# Fitting a nanobody to the helical face of a Myb-like domain

A helical surface that mixes leucines and a tyrosine with arginines, lysine and acidic residues poses a double problem. A binder has to cover the nonpolar patches without stranding the charged groups beside them. Here that surface belongs to a bacterial Myb-like domain-containing protein, and the binder is a 119-residue nanobody. All structures and binding outcomes below come from computation, and none is a measurement.

Target sequence: MDTTSNNTMQQDQEESKRTYRHWTTLEDRKLLELRNSGMKFRHIAEQLSRTPISVEKRYRKILKGDI

Starting nanobody: QVKLEESGGGLVQAGRSLRLSCAASEHYFSIILMGWFRQAPGKERESVAVIGWRDGITSYADSVKGRFTISRDNAKKTLYLQMNSLKPEDTAVYYCAARTAENLGYVSWGQGTQVTVSS

Residues are numbered sequentially along each chain, without an antibody numbering scheme. Every substitution is made in the nanobody, and each round builds on the current lead, initially the starting design.

## Round 1: L104Y

The predicted affinity of L104Y comes out about even with the current lead. In CDR3, Leu104 packs against target Arg29 and Leu32, whereas tyrosine keeps only Arg29. Elsewhere, the backbone of binder Ile31 gains a hydrogen bond to target Asn36, and binder Val50 reaches target Ile67. Gains and losses may cancel, and leucine stays.

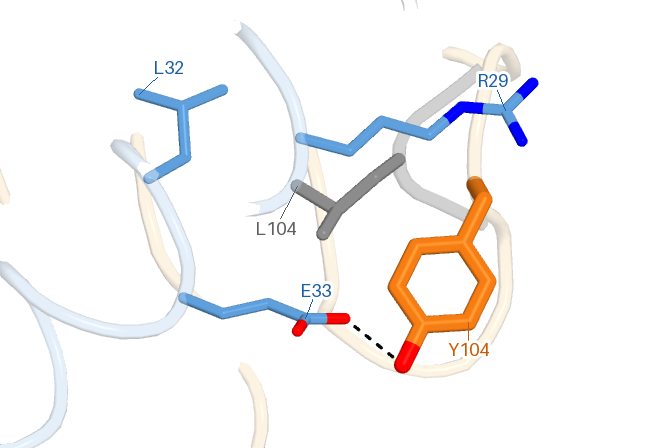
L104Y beside target Arg29, Leu32 and Glu33, with the old side chain gray, the new one orange and target residues blue. Here and below, any dashes link polar atoms that lie close in one sampled model; the text follows the consensus of the predictions, so the two can differ.

## Round 2: L33I

The L33I variant's modelled affinity sinks below that of the current lead. Leu33 in CDR1 rests on a hydrophobic patch formed by target Leu32, Tyr59 and Leu63. Isoleucine is equally nonpolar but branches closer to the backbone, which may spoil the fit. The variant cannot be placed reliably on the target, so Leu33 is kept.

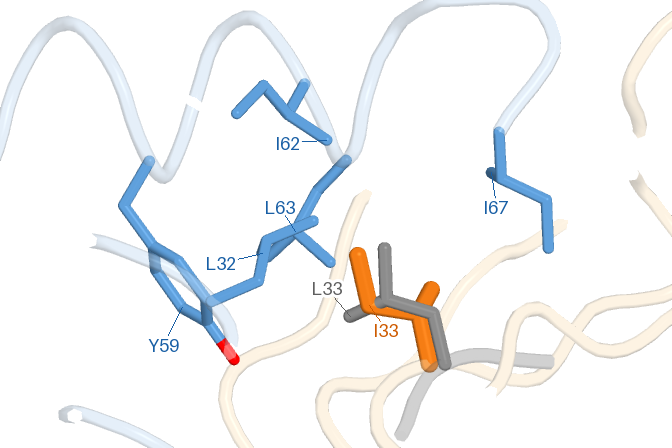
L33I with target Leu32, Tyr59, Ile62, Leu63 and Ile67.

## Round 3: D55S + R99H

Introduced together, D55S + R99H are predicted to impair binding severely. Asp55 in CDR2 forms a salt bridge with target Arg35, and both hydrogen-bonds to and packs against target Tyr59. Arg99 in CDR3 only grazes target Leu32 and Ile67. Losing the carboxylate is a plausible cause, but the paired changes and an uncertain binding geometry leave that open. Neither is retained.

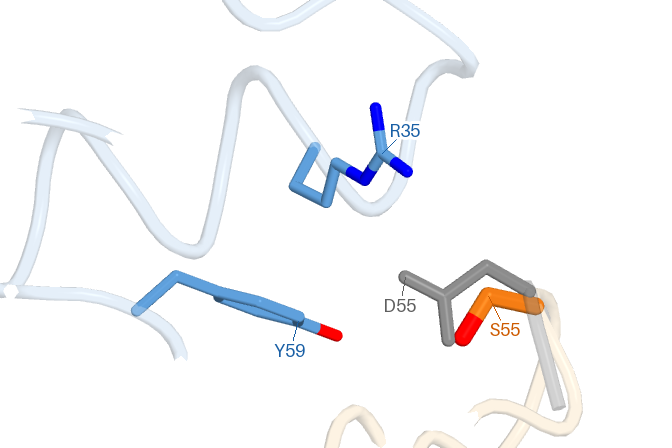
D55S overlaid on the earlier design's pose, with target Arg35 and Tyr59.

## Round 4: R99I + L104I

For R99I + L104I, the computed verdict on binding is unfavorable. The pair removes a charge at the edge of the interface and reshapes the leucine that lies on target Arg29 and Leu32. No dependable complex emerges to show which matters more, and the lead is unchanged.

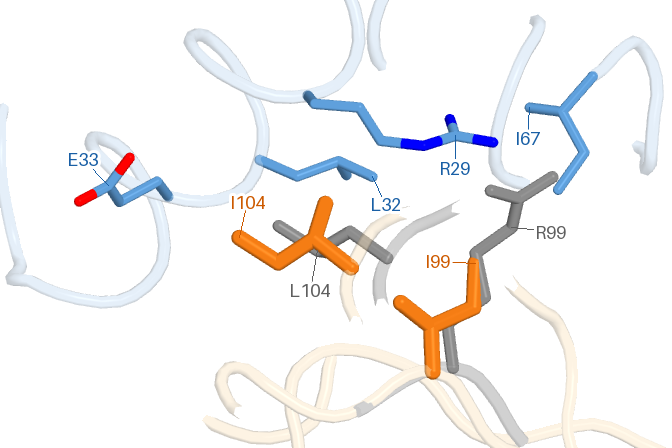
R99I and L104I with target Arg29, Leu32, Glu33 and Ile67.

## Round 5: L104E

The predicted affinity of L104E comes out far behind the current lead. Glutamate might seem a natural partner for target Arg29, but the leucine it replaces makes nonpolar contact with that residue and with target Leu32. The position probably needs a packing surface more than a countercharge. The variant's placement is uncertain, and it is dropped.

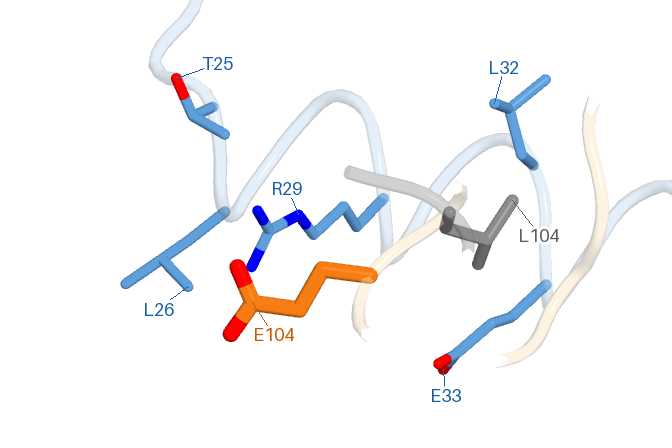
L104E superimposed on the earlier design's pose, with target Thr25, Leu26, Arg29, Leu32 and Glu33.

## Round 6: I51L + D55N

With I51L + D55N, expected affinity falls well below the current lead. Ile51 in CDR2 merely brushes target Leu63. Asparagine at 55 keeps the shape of aspartate and can still hydrogen-bond, but cannot form a salt bridge with target Arg35. This points toward the charge, although I51L may contribute and the model settles on no clear arrangement. Both are discarded.

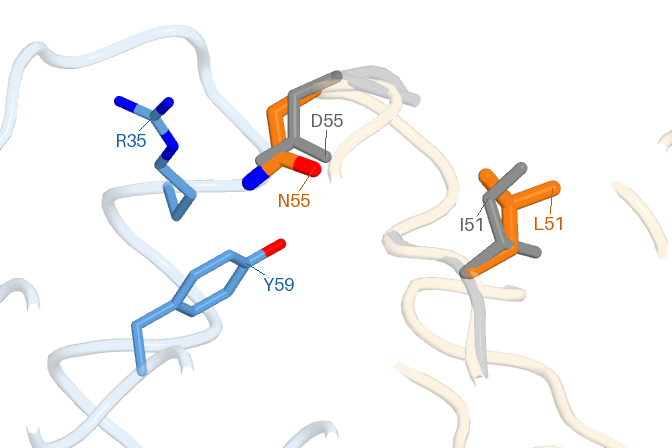
D55N and I51L, laid onto the earlier design's pose, with target Arg35 and Tyr59.

## Round 7: G52I

In this binder, G52I is predicted to weaken binding greatly. Gly52 in CDR2 sits just within reach of target Tyr59 and Leu63, so a hydrophobic side chain might be expected to add packing. Instead the complex becomes ill-defined. There may be no room, or the loop may need a backbone conformation that glycine allows. Glycine stays.

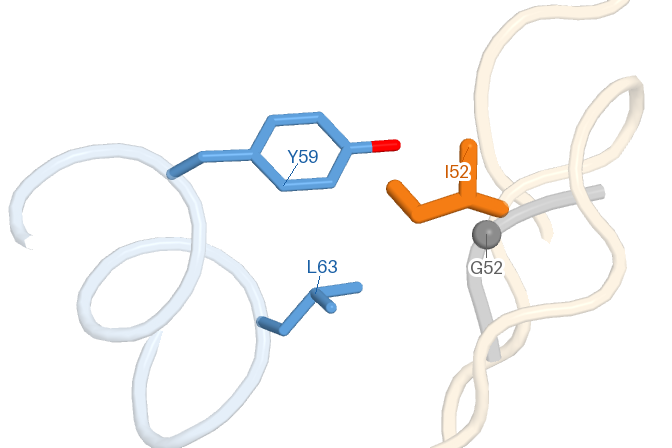
G52I near target Tyr59 and Leu63.

## Round 8: I32H + S59L + G105E

The computed effect of I32H + S59L + G105E on binding is strongly unfavorable. Binder Ile32 packs on target Leu32 and Asn36, binder Ser59 lies against target Leu63 and Lys64, and binder Gly105 skims target Arg29. The set makes a nonpolar contact more polar and enlarges two small residues. With no trustworthy structure, the loss cannot be apportioned, and none is kept.

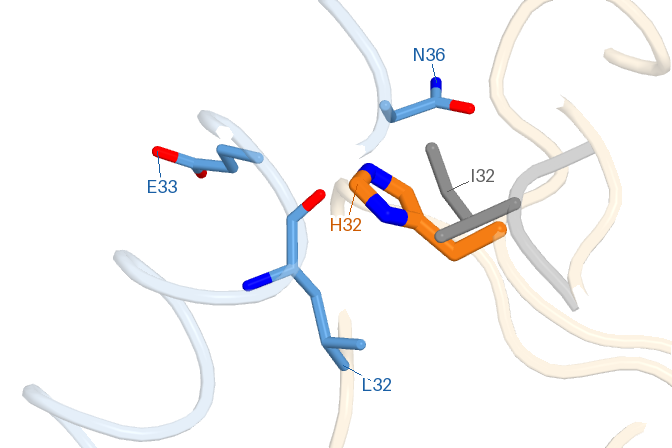
I32H with target Leu32, Glu33 and Asn36.

## Round 9: L33V + R54E + R99M

Set against the current lead, L33V + R54E + R99M comes out far behind in predicted affinity. Valine shortens the side chain on the hydrophobic patch. Glutamate reverses the charge of binder Arg54, which hydrogen-bonds to the backbone of target Asn36 and packs on target Gly38, while methionine neutralizes position 99. The result agrees with a preference for leucine at 33, but the binding mode is unresolved and no cause is isolated. The lead stands.

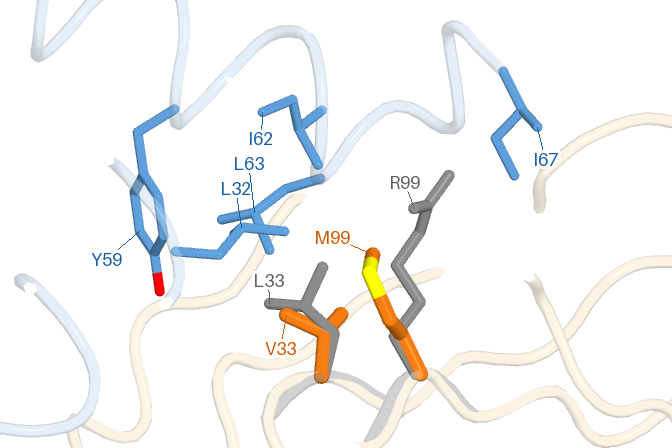
L33V and R99M placed on the earlier design's pose, with target Leu32, Tyr59, Ile62, Leu63 and Ile67.

## Round 10: R54G + A101K + Y106W

With R54G + A101K + Y106W, modelled affinity rises far above the current lead. Gly54 gives up the arginine's contacts and only grazes target Asn36. In CDR3, neither Ala101 nor Tyr106 had a steady partner. Now Lys101 lightly touches target Arg29 and Glu33, and Trp106 packs on target Gly65.

Framework Ser47 also gains a hydrogen bond to the backbone of target Lys64 and packs on Gly65. A broader hold on the target's C-terminal end may explain the gain, though no single substitution can be credited. All three enter the new lead.

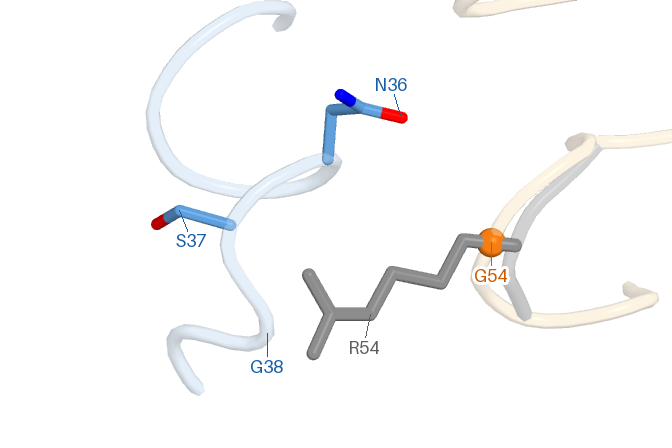
R54G beside target Asn36, Ser37 and Gly38.

## Round 11: D55K

Introducing D55K is predicted to damage binding badly. It replaces the partner of target Arg35 and Tyr59 with a positive side chain, and the model no longer finds a convincing complex. Because this substitution stands alone, it ties the loss to position 55, probably through a broken salt bridge and added repulsion. Asp55 remains.

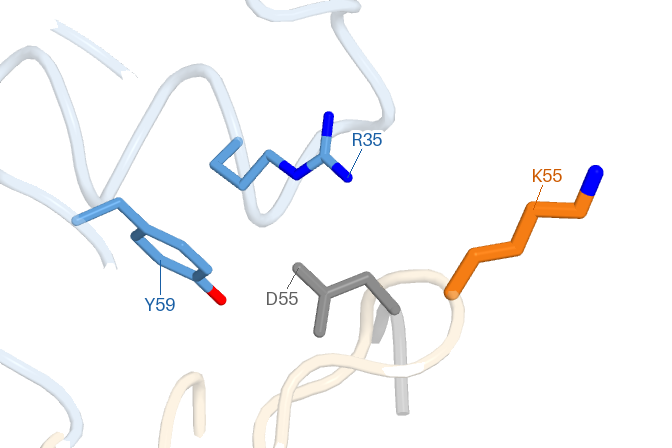
D55K overlaid on the earlier design's pose, with target Arg35 and Tyr59.

## Round 12: G54Y + D55M

The binding prediction for G54Y + D55M is strongly unfavorable. Tyrosine adds bulk near target Asn36, while methionine could pack on target Tyr59 but offers Arg35 no charge. The geometry is unreliable and the tyrosine's share unknown, yet the result matches the other variants lacking Asp55. The pair is set aside.

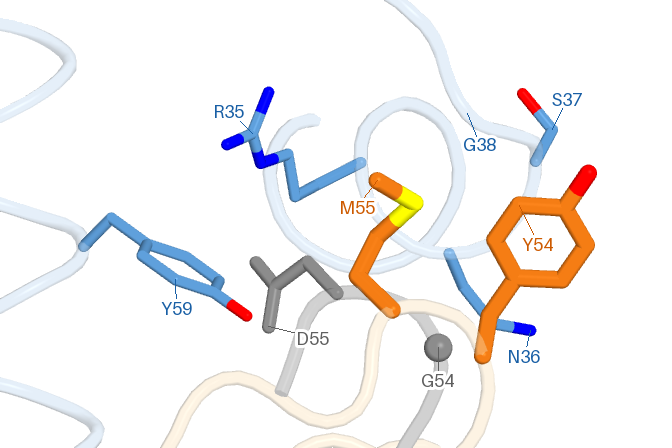
G54Y and D55M with target Arg35, Asn36, Ser37, Gly38 and Tyr59.

## Round 13: S59T + L104P

The computed affinity of S59T + L104P trails the current lead by a wide margin. Threonine adds a methyl group where binder Ser59 meets target Leu63. Proline replaces a leucine that now packs only on target Arg29, and it constrains the CDR3 backbone. Either could disturb the fit, and the poorly defined complex cannot distinguish them. Neither goes forward.

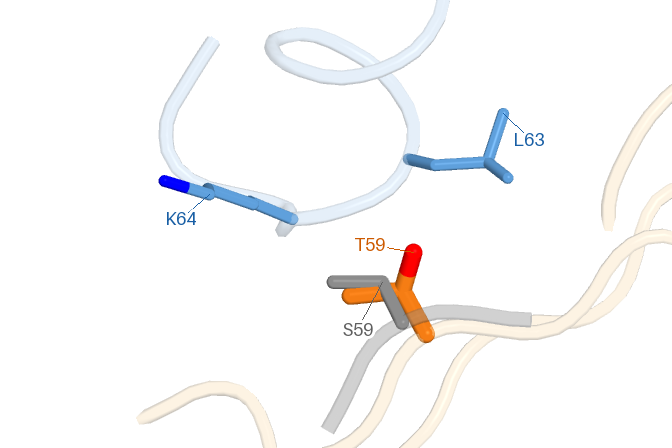
S59T next to target Leu63 and Lys64.

## Round 14: R99S

The R99S variant's predicted affinity drops below the current lead. In this lead, Arg99 hydrogen-bonds to the backbone of target Ile67, whereas serine makes no lasting contact. Framework Phe37 and Ser47 lose their packing on target Gly65, and the bond from Ser47 to target Lys64 disappears. Binder Ile57 gains contact with target Phe41, evidently too little to compensate. The long arginine seems to help secure the target's tail, and it stays.

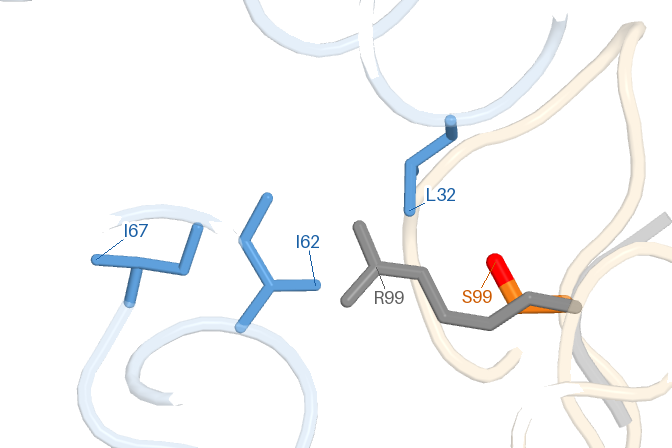
R99S with target Leu32, Ile62 and Ile67.

## Round 15: G52L

Placed in the current lead, G52L is expected to impair binding heavily. Gly52 lies close to target Tyr59, and leucine leaves the complex as uncertain as isoleucine did. Since moving the branch point does not help, bulk or the loss of glycine's flexibility is the likelier problem. Gly52 is retained.

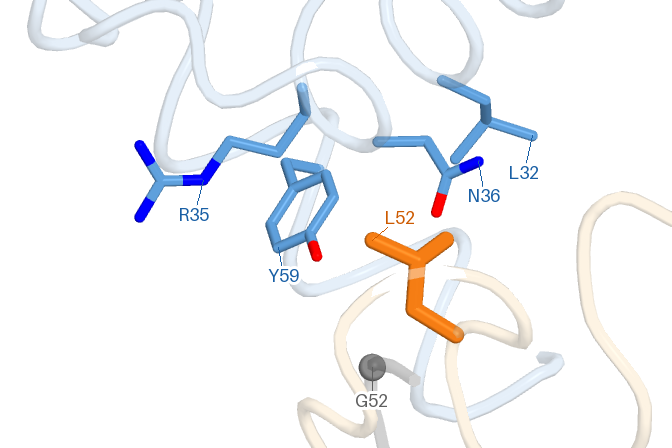
G52L among target Leu32, Arg35, Asn36 and Tyr59.

## Round 16: I31P + V50I + L104G

For I31P + V50I + L104G, the modelled effect on binding is very unfavorable. Proline removes a backbone NH from CDR1 near target Asn36, isoleucine enlarges a residue already resting on target Leu63, and glycine strips away the side chain lying on target Arg29. Each is a possible liability, and there is no reliable structure to separate them. The lead carries on unchanged.

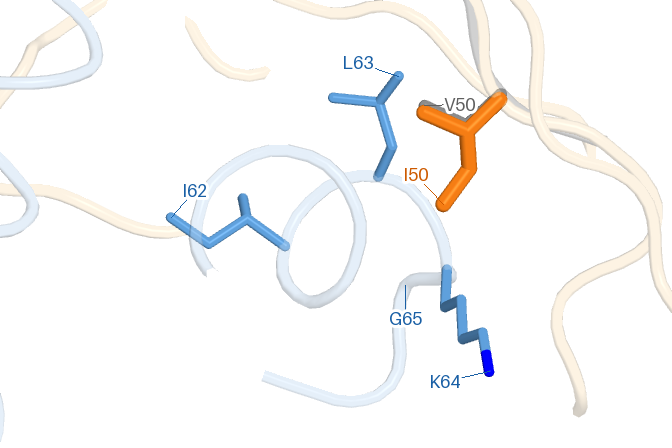
V50I superimposed on the earlier design's pose, with target Ile62, Leu63, Lys64 and Gly65.

## Round 17: L104Y

The predicted affinity of L104Y comes out far ahead of the current lead. Where leucine reaches only target Arg29, tyrosine packs along target Thr25, Asp28 and Arg29 and hydrogen-bonds to Asp28. Its ring suits the arginine's long side chain, and its hydroxyl suits the carboxylate.

The same substitution was neutral in round 1, where it gave up target Leu32 and did not engage Asp28. The round 10 changes presumably position CDR3 differently, so a neutral substitution can be worth revisiting once its surroundings change. Tyr104 joins the lead.

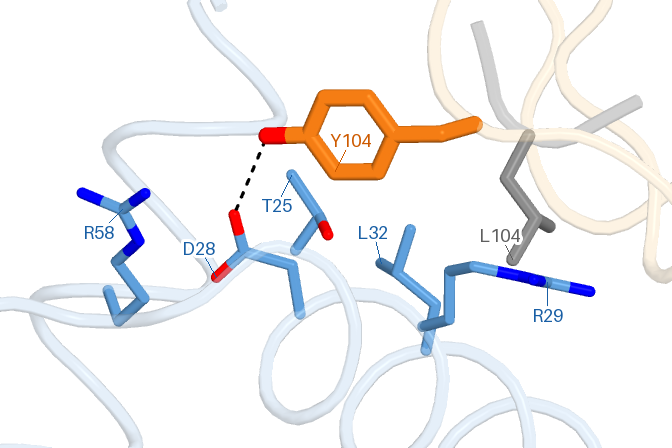
L104Y with target Thr25, Asp28, Arg29, Leu32 and Arg58.

## Round 18: I32V + N103E

With I32V + N103E, computed affinity rises above the current lead. Val32 preserves the packing on target Leu32 and Asn36, and Glu103, like the asparagine before it, only brushes target Arg29. The new contacts appear elsewhere: the backbone of binder Ile31 hydrogen-bonds to target Asn36, binder Arg99 packs on target Leu32, and binder Lys101 packs on target Glu33. Closer seating or attraction to Arg29 could be responsible, but the two substitutions are not separated. Both are carried forward.

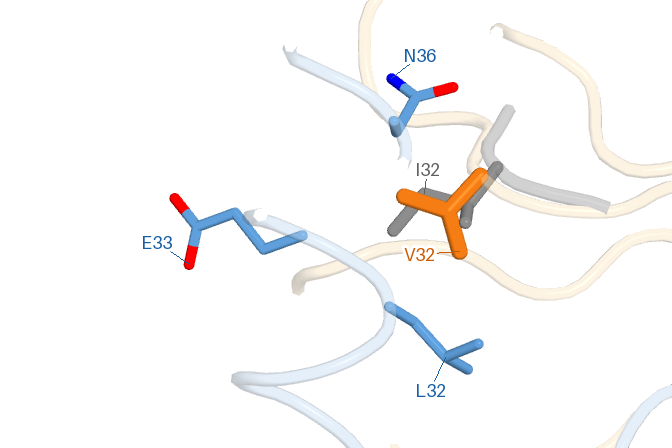
I32V with target Leu32, Glu33 and Asn36.

## What this target wants from a binder

The best design overall carries I32V + R54G + A101K + N103E + Y104 in place of Leu104 + Y106W. It is predicted to bind far better than the starting nanobody, and its interface is modelled with confidence.

Final nanobody: QVKLEESGGGLVQAGRSLRLSCAASEHYFSIVLMGWFRQAPGKERESVAVIGWGDGITSYADSVKGRFTISRDNAKKTLYLQMNSLKPEDTAVYYCAARTKEEYGWVSWGQGTQVTVSS

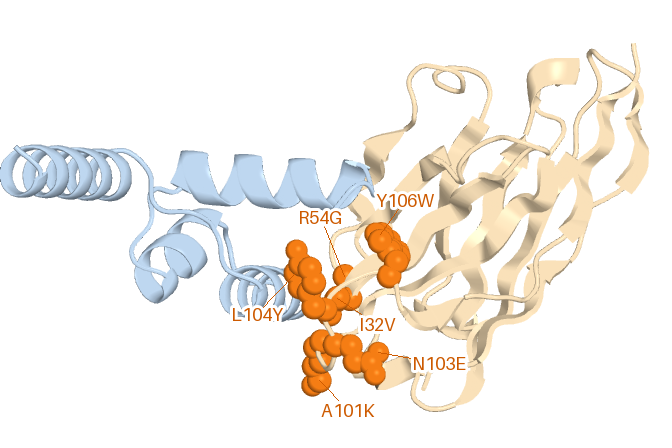
The final complex, with the target pale blue, the binder pale orange and the side chains that differ from the start as orange spheres.

The predictions favor a close nonpolar fit over target Leu32, Tyr59 and Leu63. Binder Leu33 spans that patch, flanked by Val32, Val50, Ile57 and the small Ser59. Beside it, they favor aspartate at binder position 55 to pair with target Arg35 and Tyr59, and glycine at 52.

Toward the start of the target's helix, the preferred residue is tyrosine at binder position 104, provided it can reach target Asp28 as well as Arg29. At the target's tail, the predictions favor the long Arg99 reaching the Ile67 backbone, with binder Phe37, Ser47 and Trp106 gathered around target Gly65. Binder backbone groups complete the interface, with Ile31 and Gly54 bonding to target Asn36, and Lys101 and Glu102 to target Arg29. Trp106, Gly54, Lys101, Val32 and Glu103 are supported only as parts of combinations.

The same predictions argue against losing or reversing the charge at binder position 55, adding bulk at 52, using β-branched residues at 33, shortening Arg99 or placing glutamate at 104. On this surface, neither matching a nearby charge nor adding hydrophobic bulk is expected to help unless the side chain also fits.